The target is a RusA-like resolvase with this sequence: MNPAPSESIQLELPKLADWLNLNVNLHWAPRNKRAQAWRHGTHIIARQHRLTKGFERVQIDAYVWKSSRRQYDPHNLMPTLKPVIDGLVDYGLLADDSSEYLAGPFIHHGGYGPEKLVLVIQPVRA

The starting binder is an antibody Fv with these heavy and light chains: VH: QVQLVQSGAEVKKPGASVKVSCKGSGYNFYTSKLHWVRQAPGQRLEWIGEILVALRDPKYNQKFKGRVTLTVDISASTAYMELSSLRSEDTAVYYCAREDESKNSLIWGQGTLVTVSS VL: DVVMTQSPLSLPVTPGEPASISCRSSQSLLSDNGKNYLNWYLQKPGQSPQLLIYGASNRESGVPDRFSGSGSGTDFTLKISRVEAEDVGVYYCMQSIEIPLTFGQGTKVEIK

In silico complex, binder last:
Amino acid sequence: MNPAPSESIQLELPKLADWLNLNVNLHWAPRNKRAQAWRHGTHIIARQHRLTKGFERVQIDAYVWKSSRRQYDPHNLMPTLKPVIDGLVDYGLLADDSSEYLAGPFIHHGGYGPEKLVLVIQPVRA
Amino acid sequence: QVQLVQSGAEVKKPGASVKVSCKGSGYNFYTSKLHWVRQAPGQRLEWIGEILVALRDPKYNQKFKGRVTLTVDISASTAYMELSSLRSEDTAVYYCAREDESKNSLIWGQGTLVTVSS
Amino acid sequence: DVVMTQSPLSLPVTPGEPASISCRSSQSLLSDNGKNYLNWYLQKPGQSPQLLIYGASNRESGVPDRFSGSGSGTDFTLKISRVEAEDVGVYYCMQSIEIPLTFGQGTKVEIK
Repeated sequence: MNPAPSESIQLELPKLADWLNLNVNLHWAPRNKRAQAWRHGTHIIARQHRLTKGFERVQIDAYVWKSSRRQYDPHNLMPTLKPVIDGLVDYGLLADDSSEYLAGPFIHHGGYGPEKLVLVIQPVRA
Repeated sequence: QVQLVQSGAEVKKPGASVKVSCKGSGYNFYTSKLHWVRQAPGQRLEWIGEILVALRDPKYNQKFKGRVTLTVDISASTAYMELSSLRSEDTAVYYCAREDESKNSLIWGQGTLVTVSS
Repeated sequence: DVVMTQSPLSLPVTPGEPASISCRSSQSLLSDNGKNYLNWYLQKPGQSPQLLIYGASNRESGVPDRFSGSGSGTDFTLKISRVEAEDVGVYYCMQSIEIPLTFGQGTKVEIK
């Protein structure tokens, strides 16, 4: 059963910090700084766009733009999605990131160009 | 099962335009990426472009010099490729294809023969 | 653009004998993630292409185990251990590491 596209919302996030990548080991301080930038920035941008609050359950598909034309495994960037989802929770879009409220997130290659992350947020029926 | 069903064969005069449709089923059309590829007689398979459906974000092969337009009708689960200013060398079978992200591979429609003749 | 070159372009085979098709790319198809972005397709007469091998060496579901793929970087090989009559058609390699997606010239496999 696919989510209904007529109720979908899209949120474009600029590259708020360097990507958090599964294959890159960072010391805790720079890792935390990146995570906080993604979380805080997502919260602010959600508020600026006046996104709907209080969804019962959503599916989130994240599309990544990189400056390189070469293909990569977008799942390596999944660690970036944790603080992004936390930012949406802080905003009140969904109650928390457990499977009761969130299907996914799913991460995809979006394209190449100026780096960004585009979220496609679709309500799903319980 | 994934299915891509394309519109029927077309015969066109040079200078005209053609619009080929591609209706998808058996998968989430909204979150998919679709490709268009053609095969002229005796020639290689040639990539025309792609479109990221949810964002209506096309990318084009520059060889077509702005003659191609890729669009989608999300409610109909249908993608379109329009090729304008047709020339005899545009005679080819035109395929739509869905990208399988996990394999970085294509799942092809049945093809649409477009014949451009005077 | 990444140029894909296949050899041979024509491959007459006797049923039951092995066949081998080479594909070379002008740039490495091996990404930093350790994956090769190389696919093999078969286009049987009157049909659209169908996937045989993805990631250079992974057989698609439903594809007989007589088909195998190997290679990395710029040099790739498709092998058919014992050619059957249903294997006739044109075989293409395709790179998916960057757009435009590009294909080899095709290798026509036919029964002699």

The site has two parts. The heavy chain covers a largely hydrophobic strand surface that includes target Y63, W65, V118 and V120, along with nearby P5. The light chain meets a polar target loop, R69 to D73, mostly through hydrogen bonds involving backbone atoms. Residues are numbered sequentially along each chain, not by an antibody convention.

All structures and outcomes here are predictions and may not reflect real binding. Each trial modifies the parent, the best design up to that point.

## Trial 1

Owing to heavy Y30->F + light L30->F + light I97->L, the complex is predicted to weaken greatly. In the parent, heavy Y30 lies against target P5, S8, V120 and Q122, while light L30 and I97 hold the target loop at R70 and Q71. The variant cannot be placed reliably on the target, and no single replacement can be blamed. The parent stays.

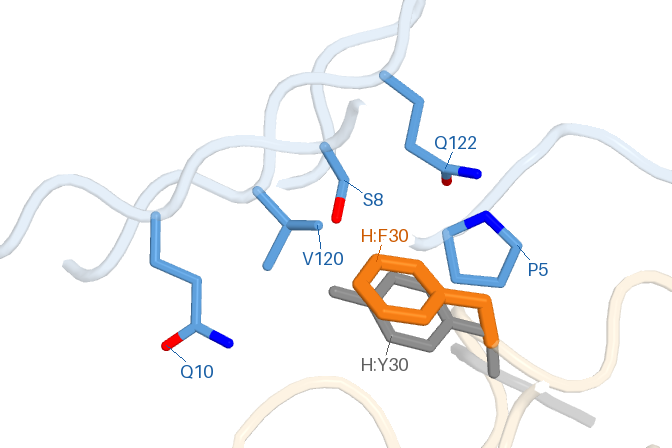
Heavy Y30->F beside target P5, S8, V120 and Q122, with the old side chain gray, the new one orange and target residues blue. Throughout, dashed lines are the polar contacts of just the one model drawn; the text counts only contacts that most of the models share.

## Trial 2

The mutant heavy L55->F + heavy N104->M is classified as affinity-enhancing in the prediction. In CDR-H2, L55 touches target Q10, W65 and V118, and the larger phenylalanine also reaches Y63 and V120. In CDR-H3, methionine rests against target Q71, which asparagine only grazes. Added packing at either position may outweigh a lost hydrogen bond from light Y37 to the target Y72 backbone. Both replacements are carried forward.

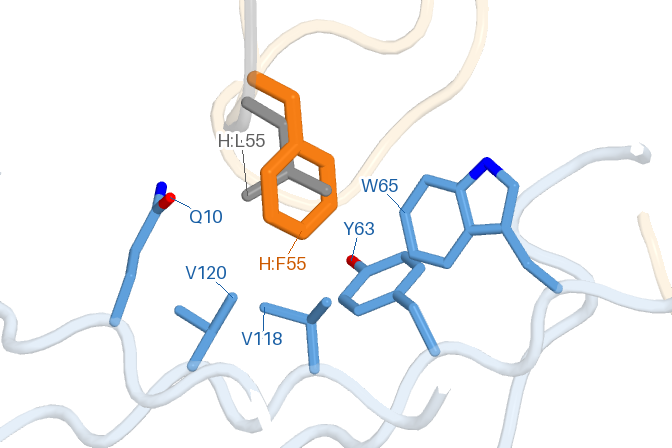
Heavy L55->F among target Q10, Y63, W65, V118 and V120.

## Trial 3

The expected consequence of heavy L52->I + heavy F55->L is weakened binding. Heavy position 52 loses target W65, and position 55 loses target V118. Target Q71 also loses its contacts with heavy M104 and light S31. New contacts elsewhere, including a hydrogen bond from light Q27 to target R70, apparently do not compensate. The parent is kept.

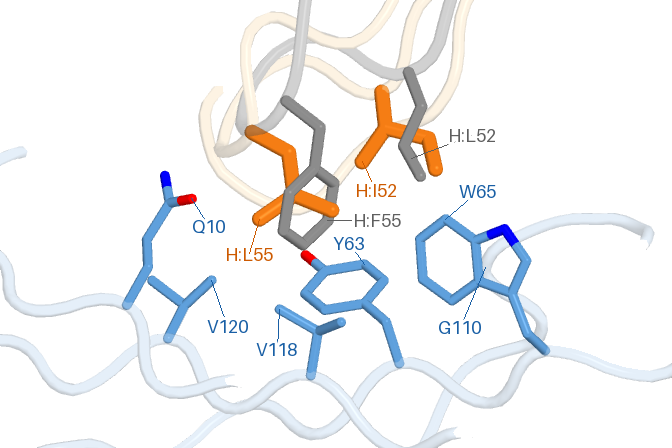
Heavy L52->I + heavy F55->L near target Y63, W65, G110 and V118.

## Trial 4

Once heavy L52->V + heavy A54->S + light K35->H is introduced, the Fv becomes a much weaker binder in the model, with no dependable bound structure. Valine shortens a side chain that meets target Y63, W65 and G110, and serine adds polarity beside target Q10. Histidine, being mostly neutral, is unlikely to keep the lysine's salt bridge to target D73. Any of these could contribute, and none is kept.

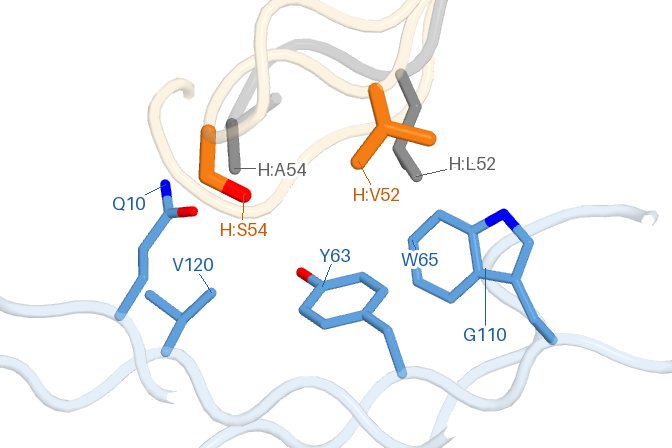
Heavy L52->V + heavy A54->S near target Q10, Y63, W65 and G110.

## Trial 5

Judged against the parent, the heavy K33->S variant's predicted hold on the target is far looser. This CDR-H1 lysine only brushes target G110, and serine makes no lasting contact. Heavy Y30 loses a hydrogen bond to target Q10, while light E98 gains a salt bridge to target R70. These shifts do not explain so large a loss; the lysine may help shape the binding loops. It is retained.

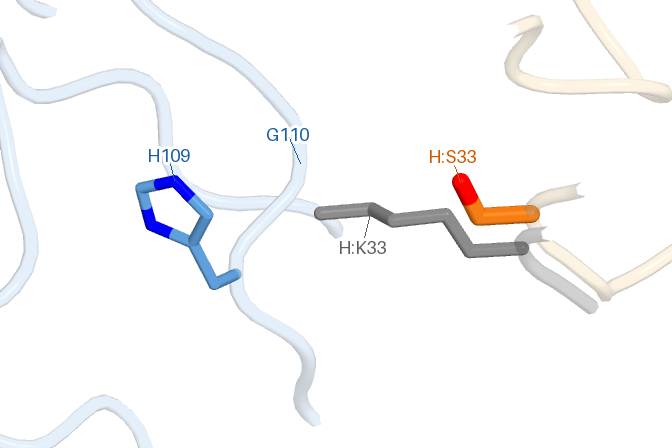
Heavy K33->S beside target H109 and G110.

## Trial 6

With heavy Y30->T + light Q27->Y + light S96->Y, the modelled complex weakens sharply and its geometry becomes uncertain. Threonine removes the ring lying against target P5 and V120, while bulky tyrosines replace residues that just reach target R70 and Q71. Lost packing and crowding are both plausible causes. The parent stands.

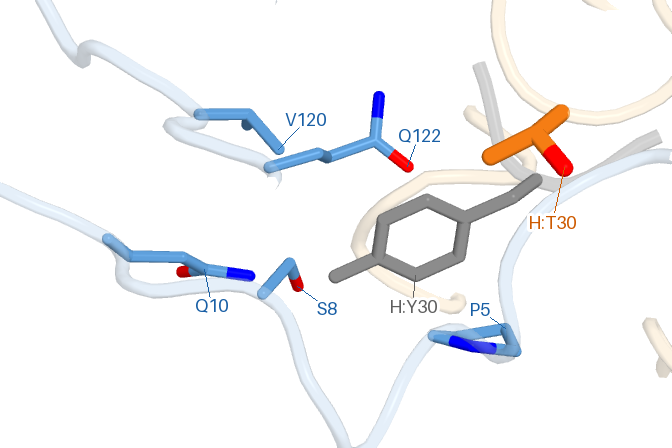
Heavy Y30->T near target P5, S8, Q10, V120 and Q122.

## Trial 7

For heavy L52->I + heavy F55->L + light L101->Y, the computed classification is affinity-enhancing. The heavy pair alone is unfavorable on the same parent in trial 3, so the comparison isolates light Y101, in CDR-L3, as the helpful change.

The contacts leave the reason unclear. The tyrosine only skims target Q71, although the leucine it replaces has no stable target contact at all. Heavy K59 gains a hydrogen bond to the target G110 backbone, while heavy Y30 and T31 lose theirs to target Q10 and Y63. The benefit may be indirect. All three replacements enter the parent.

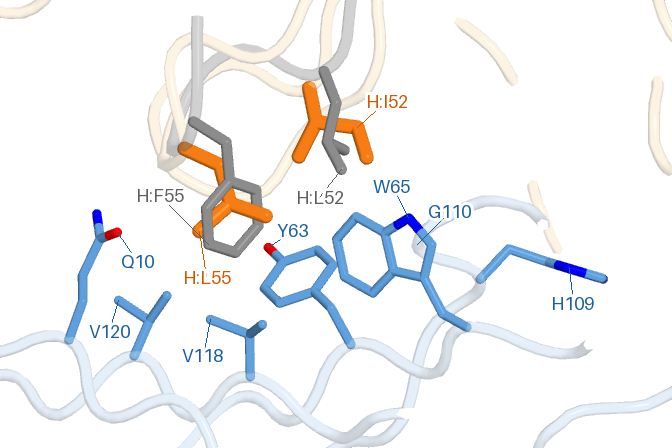
Heavy L52->I + heavy F55->L among target Q10, Y63, W65 and G110.

## Trial 8

The predicted consequence of heavy E101->G + light S28->Y is greatly weakened binding. Heavy E101 hydrogen-bonds to target H108 and the H109 backbone, and light S28 makes a backbone hydrogen bond to target R70. Glycine removes the carboxylate and may loosen CDR-H3, while tyrosine may crowd the target loop. No reliable complex emerges, the two effects remain unseparated, and both replacements are dropped.

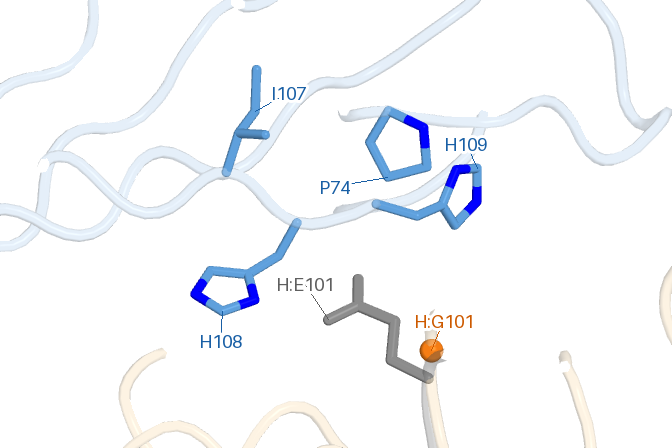
Heavy E101->G beside target I107, H108 and H109.

## Trial 9

Once heavy I52->A + heavy L55->T + light L29->I is introduced, the Fv is expected to bind far more weakly, in no well-defined orientation. Both heavy replacements strip hydrophobic bulk from the surface around target Y63 and W65. This is a likely cost, although the light change near target R70 may also matter. The parent is unchanged.

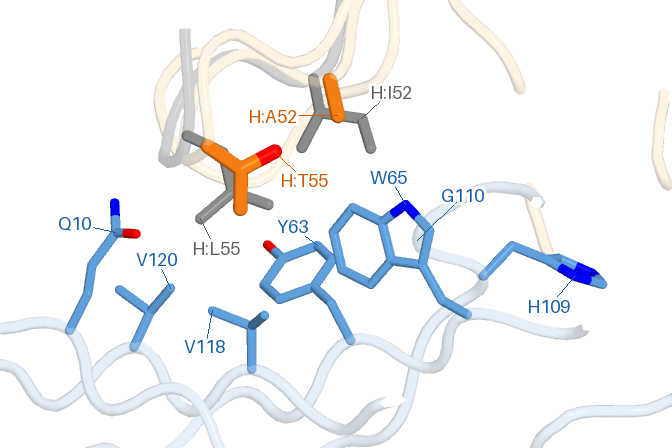
Heavy I52->A + heavy L55->T near target Y63, W65 and G110.

## Trial 10

Compared with the parent, the heavy K59->V + light L29->N variant's modelled hold is neither firmer nor looser. The hydrogen bond to target G110 and a glancing contact with target R70 disappear. Meanwhile, heavy I52 gains target W65, and heavy L55 gains target Q10 and V118. The lost bond seems either minor or offset by this packing. Neither replacement is adopted.

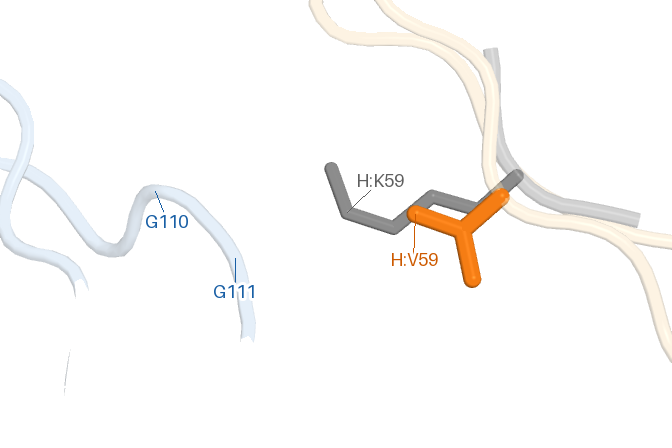
Heavy K59->V beside target G110 and G111.

## Trial 11

Owing to heavy Y30->F, the complex is predicted to strengthen. Removing the hydroxyl costs a hydrogen bond to target S8, but the ring now packs against that residue as well as P5, V120 and Q122. Heavy L55 also regains target Q10. The ring thus appears to matter more than its polar tip. The loss in trial 1 may therefore stem from the light replacements, though the parent there differs. Heavy F30 is carried forward.

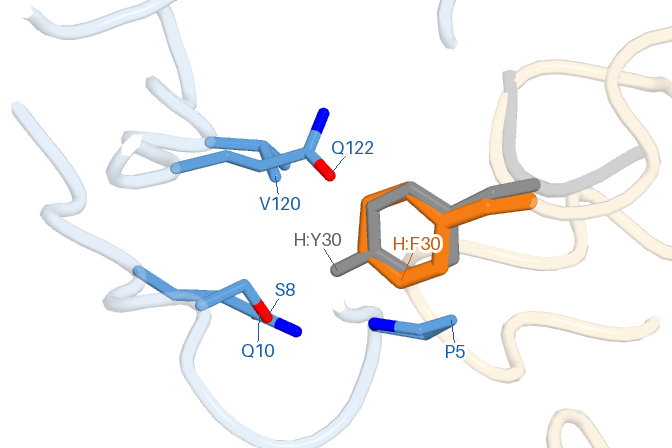
Heavy Y30->F among target P5, S8, V120 and Q122.

## Trial 12

The mutant heavy F30->I is computed to be affinity-reducing. Where phenylalanine sits against target P5, S8, V120 and Q122, isoleucine makes only faint contact with P3, P5, Y63 and Q122. Hydrophobicity alone seems insufficient without the reach and flat face of a ring. Phenylalanine stays.

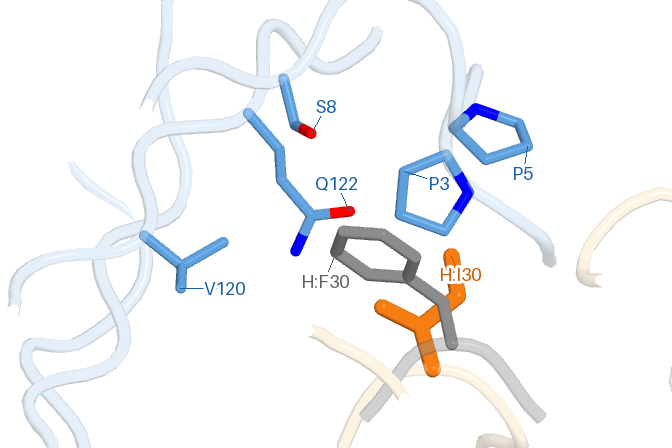
Heavy F30->I near target P3, P5, S8, V120 and Q122.

## Trial 13

The expected consequence of light S31->Y + light Y37->H + light P100->L is severely weakened binding. In the parent, light S31 hydrogen-bonds to the target Q71 backbone, light Y37 leans on the same residue, and light P100 grazes target R69. The variant gives no trustworthy structure, so a disturbed fit around this target loop is only an inference. The parent remains.

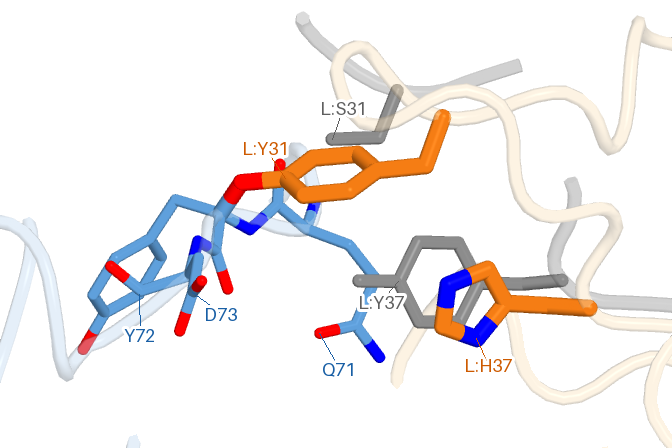
Light S31->Y + light Y37->H beside target Q71, Y72 and D73.

## Trial 14

Once heavy I52->R + heavy A54->Y + heavy L55->I is introduced, predicted binding becomes much weaker, with no clear bound arrangement. Arginine brings charge to a position against target Y63 and G110. Tyrosine adds bulk where alanine fits beside target Q10 and V120, and isoleucine alters the branching next to target W65. Together they probably spoil the fit of CDR-H2, and none is kept.

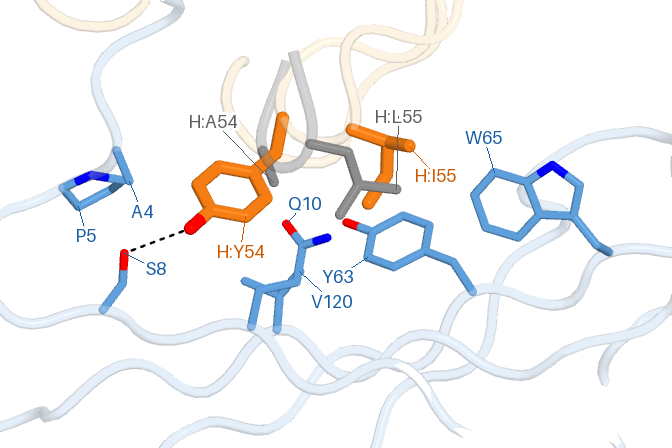
Heavy A54->Y + heavy L55->I near target Q10, Y63, W65 and V120.

## What the target wants

The best design overall is the variant from trial 11: VH: QVQLVQSGAEVKKPGASVKVSCKGSGYNFFTSKLHWVRQAPGQRLEWIGEIIVALRDPKYNQKFKGRVTLTVDISASTAYMELSSLRSEDTAVYYCAREDESKMSLIWGQGTLVTVSS VL: DVVMTQSPLSLPVTPGEPASISCRSSQSLLSDNGKNYLNWYLQKPGQSPQLLIYGASNRESGVPDRFSGSGSGTDFTLKISRVEAEDVGVYYCMQSIEIPYTFGQGTKVEIK

It carries heavy Y30->F + heavy L52->I + heavy N104->M + light L101->Y and is predicted to bind far better than the start, in a confidently modelled complex.

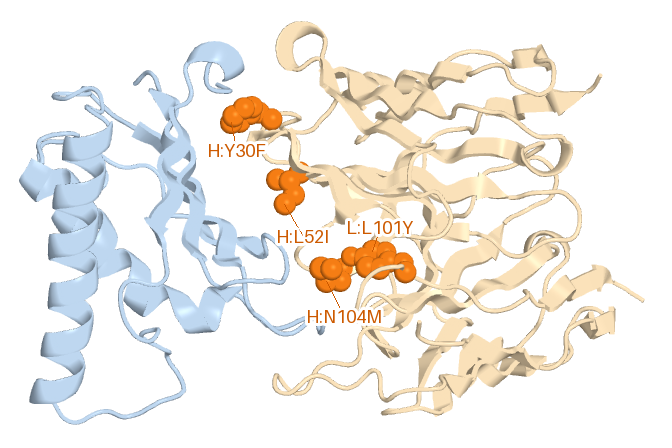
The whole final complex, with the target pale blue, the binder pale orange and side chains that differ from the start as orange spheres.

On the heavy chain, the predictions favor an aromatic ring at position 30, preferably phenylalanine, against target P5 and V120. They also favor substantial hydrophobic side chains at 52 and 55 over target Y63 and W65. The best design keeps a small heavy A54 beside target Q10, heavy E101 at target H108 and heavy M104 at target Q71, although none is tested alone.

On the light chain, they favor preserving S28, L30, S31, Y37 and I97 to I99, which grip target R69 to Q71 through backbone hydrogen bonds, packing and a salt bridge. Light Y101 and heavy K33 are both preferred despite little direct contact, whereas heavy K59 appears replaceable.

The predictions disfavor isoleucine at heavy 30 and serine at heavy 33. Less certainly, because the evidence comes from combined replacements, they argue against shrinking or charging the hydrophobic face of CDR-H2 and against adding bulky rings to CDR-L1.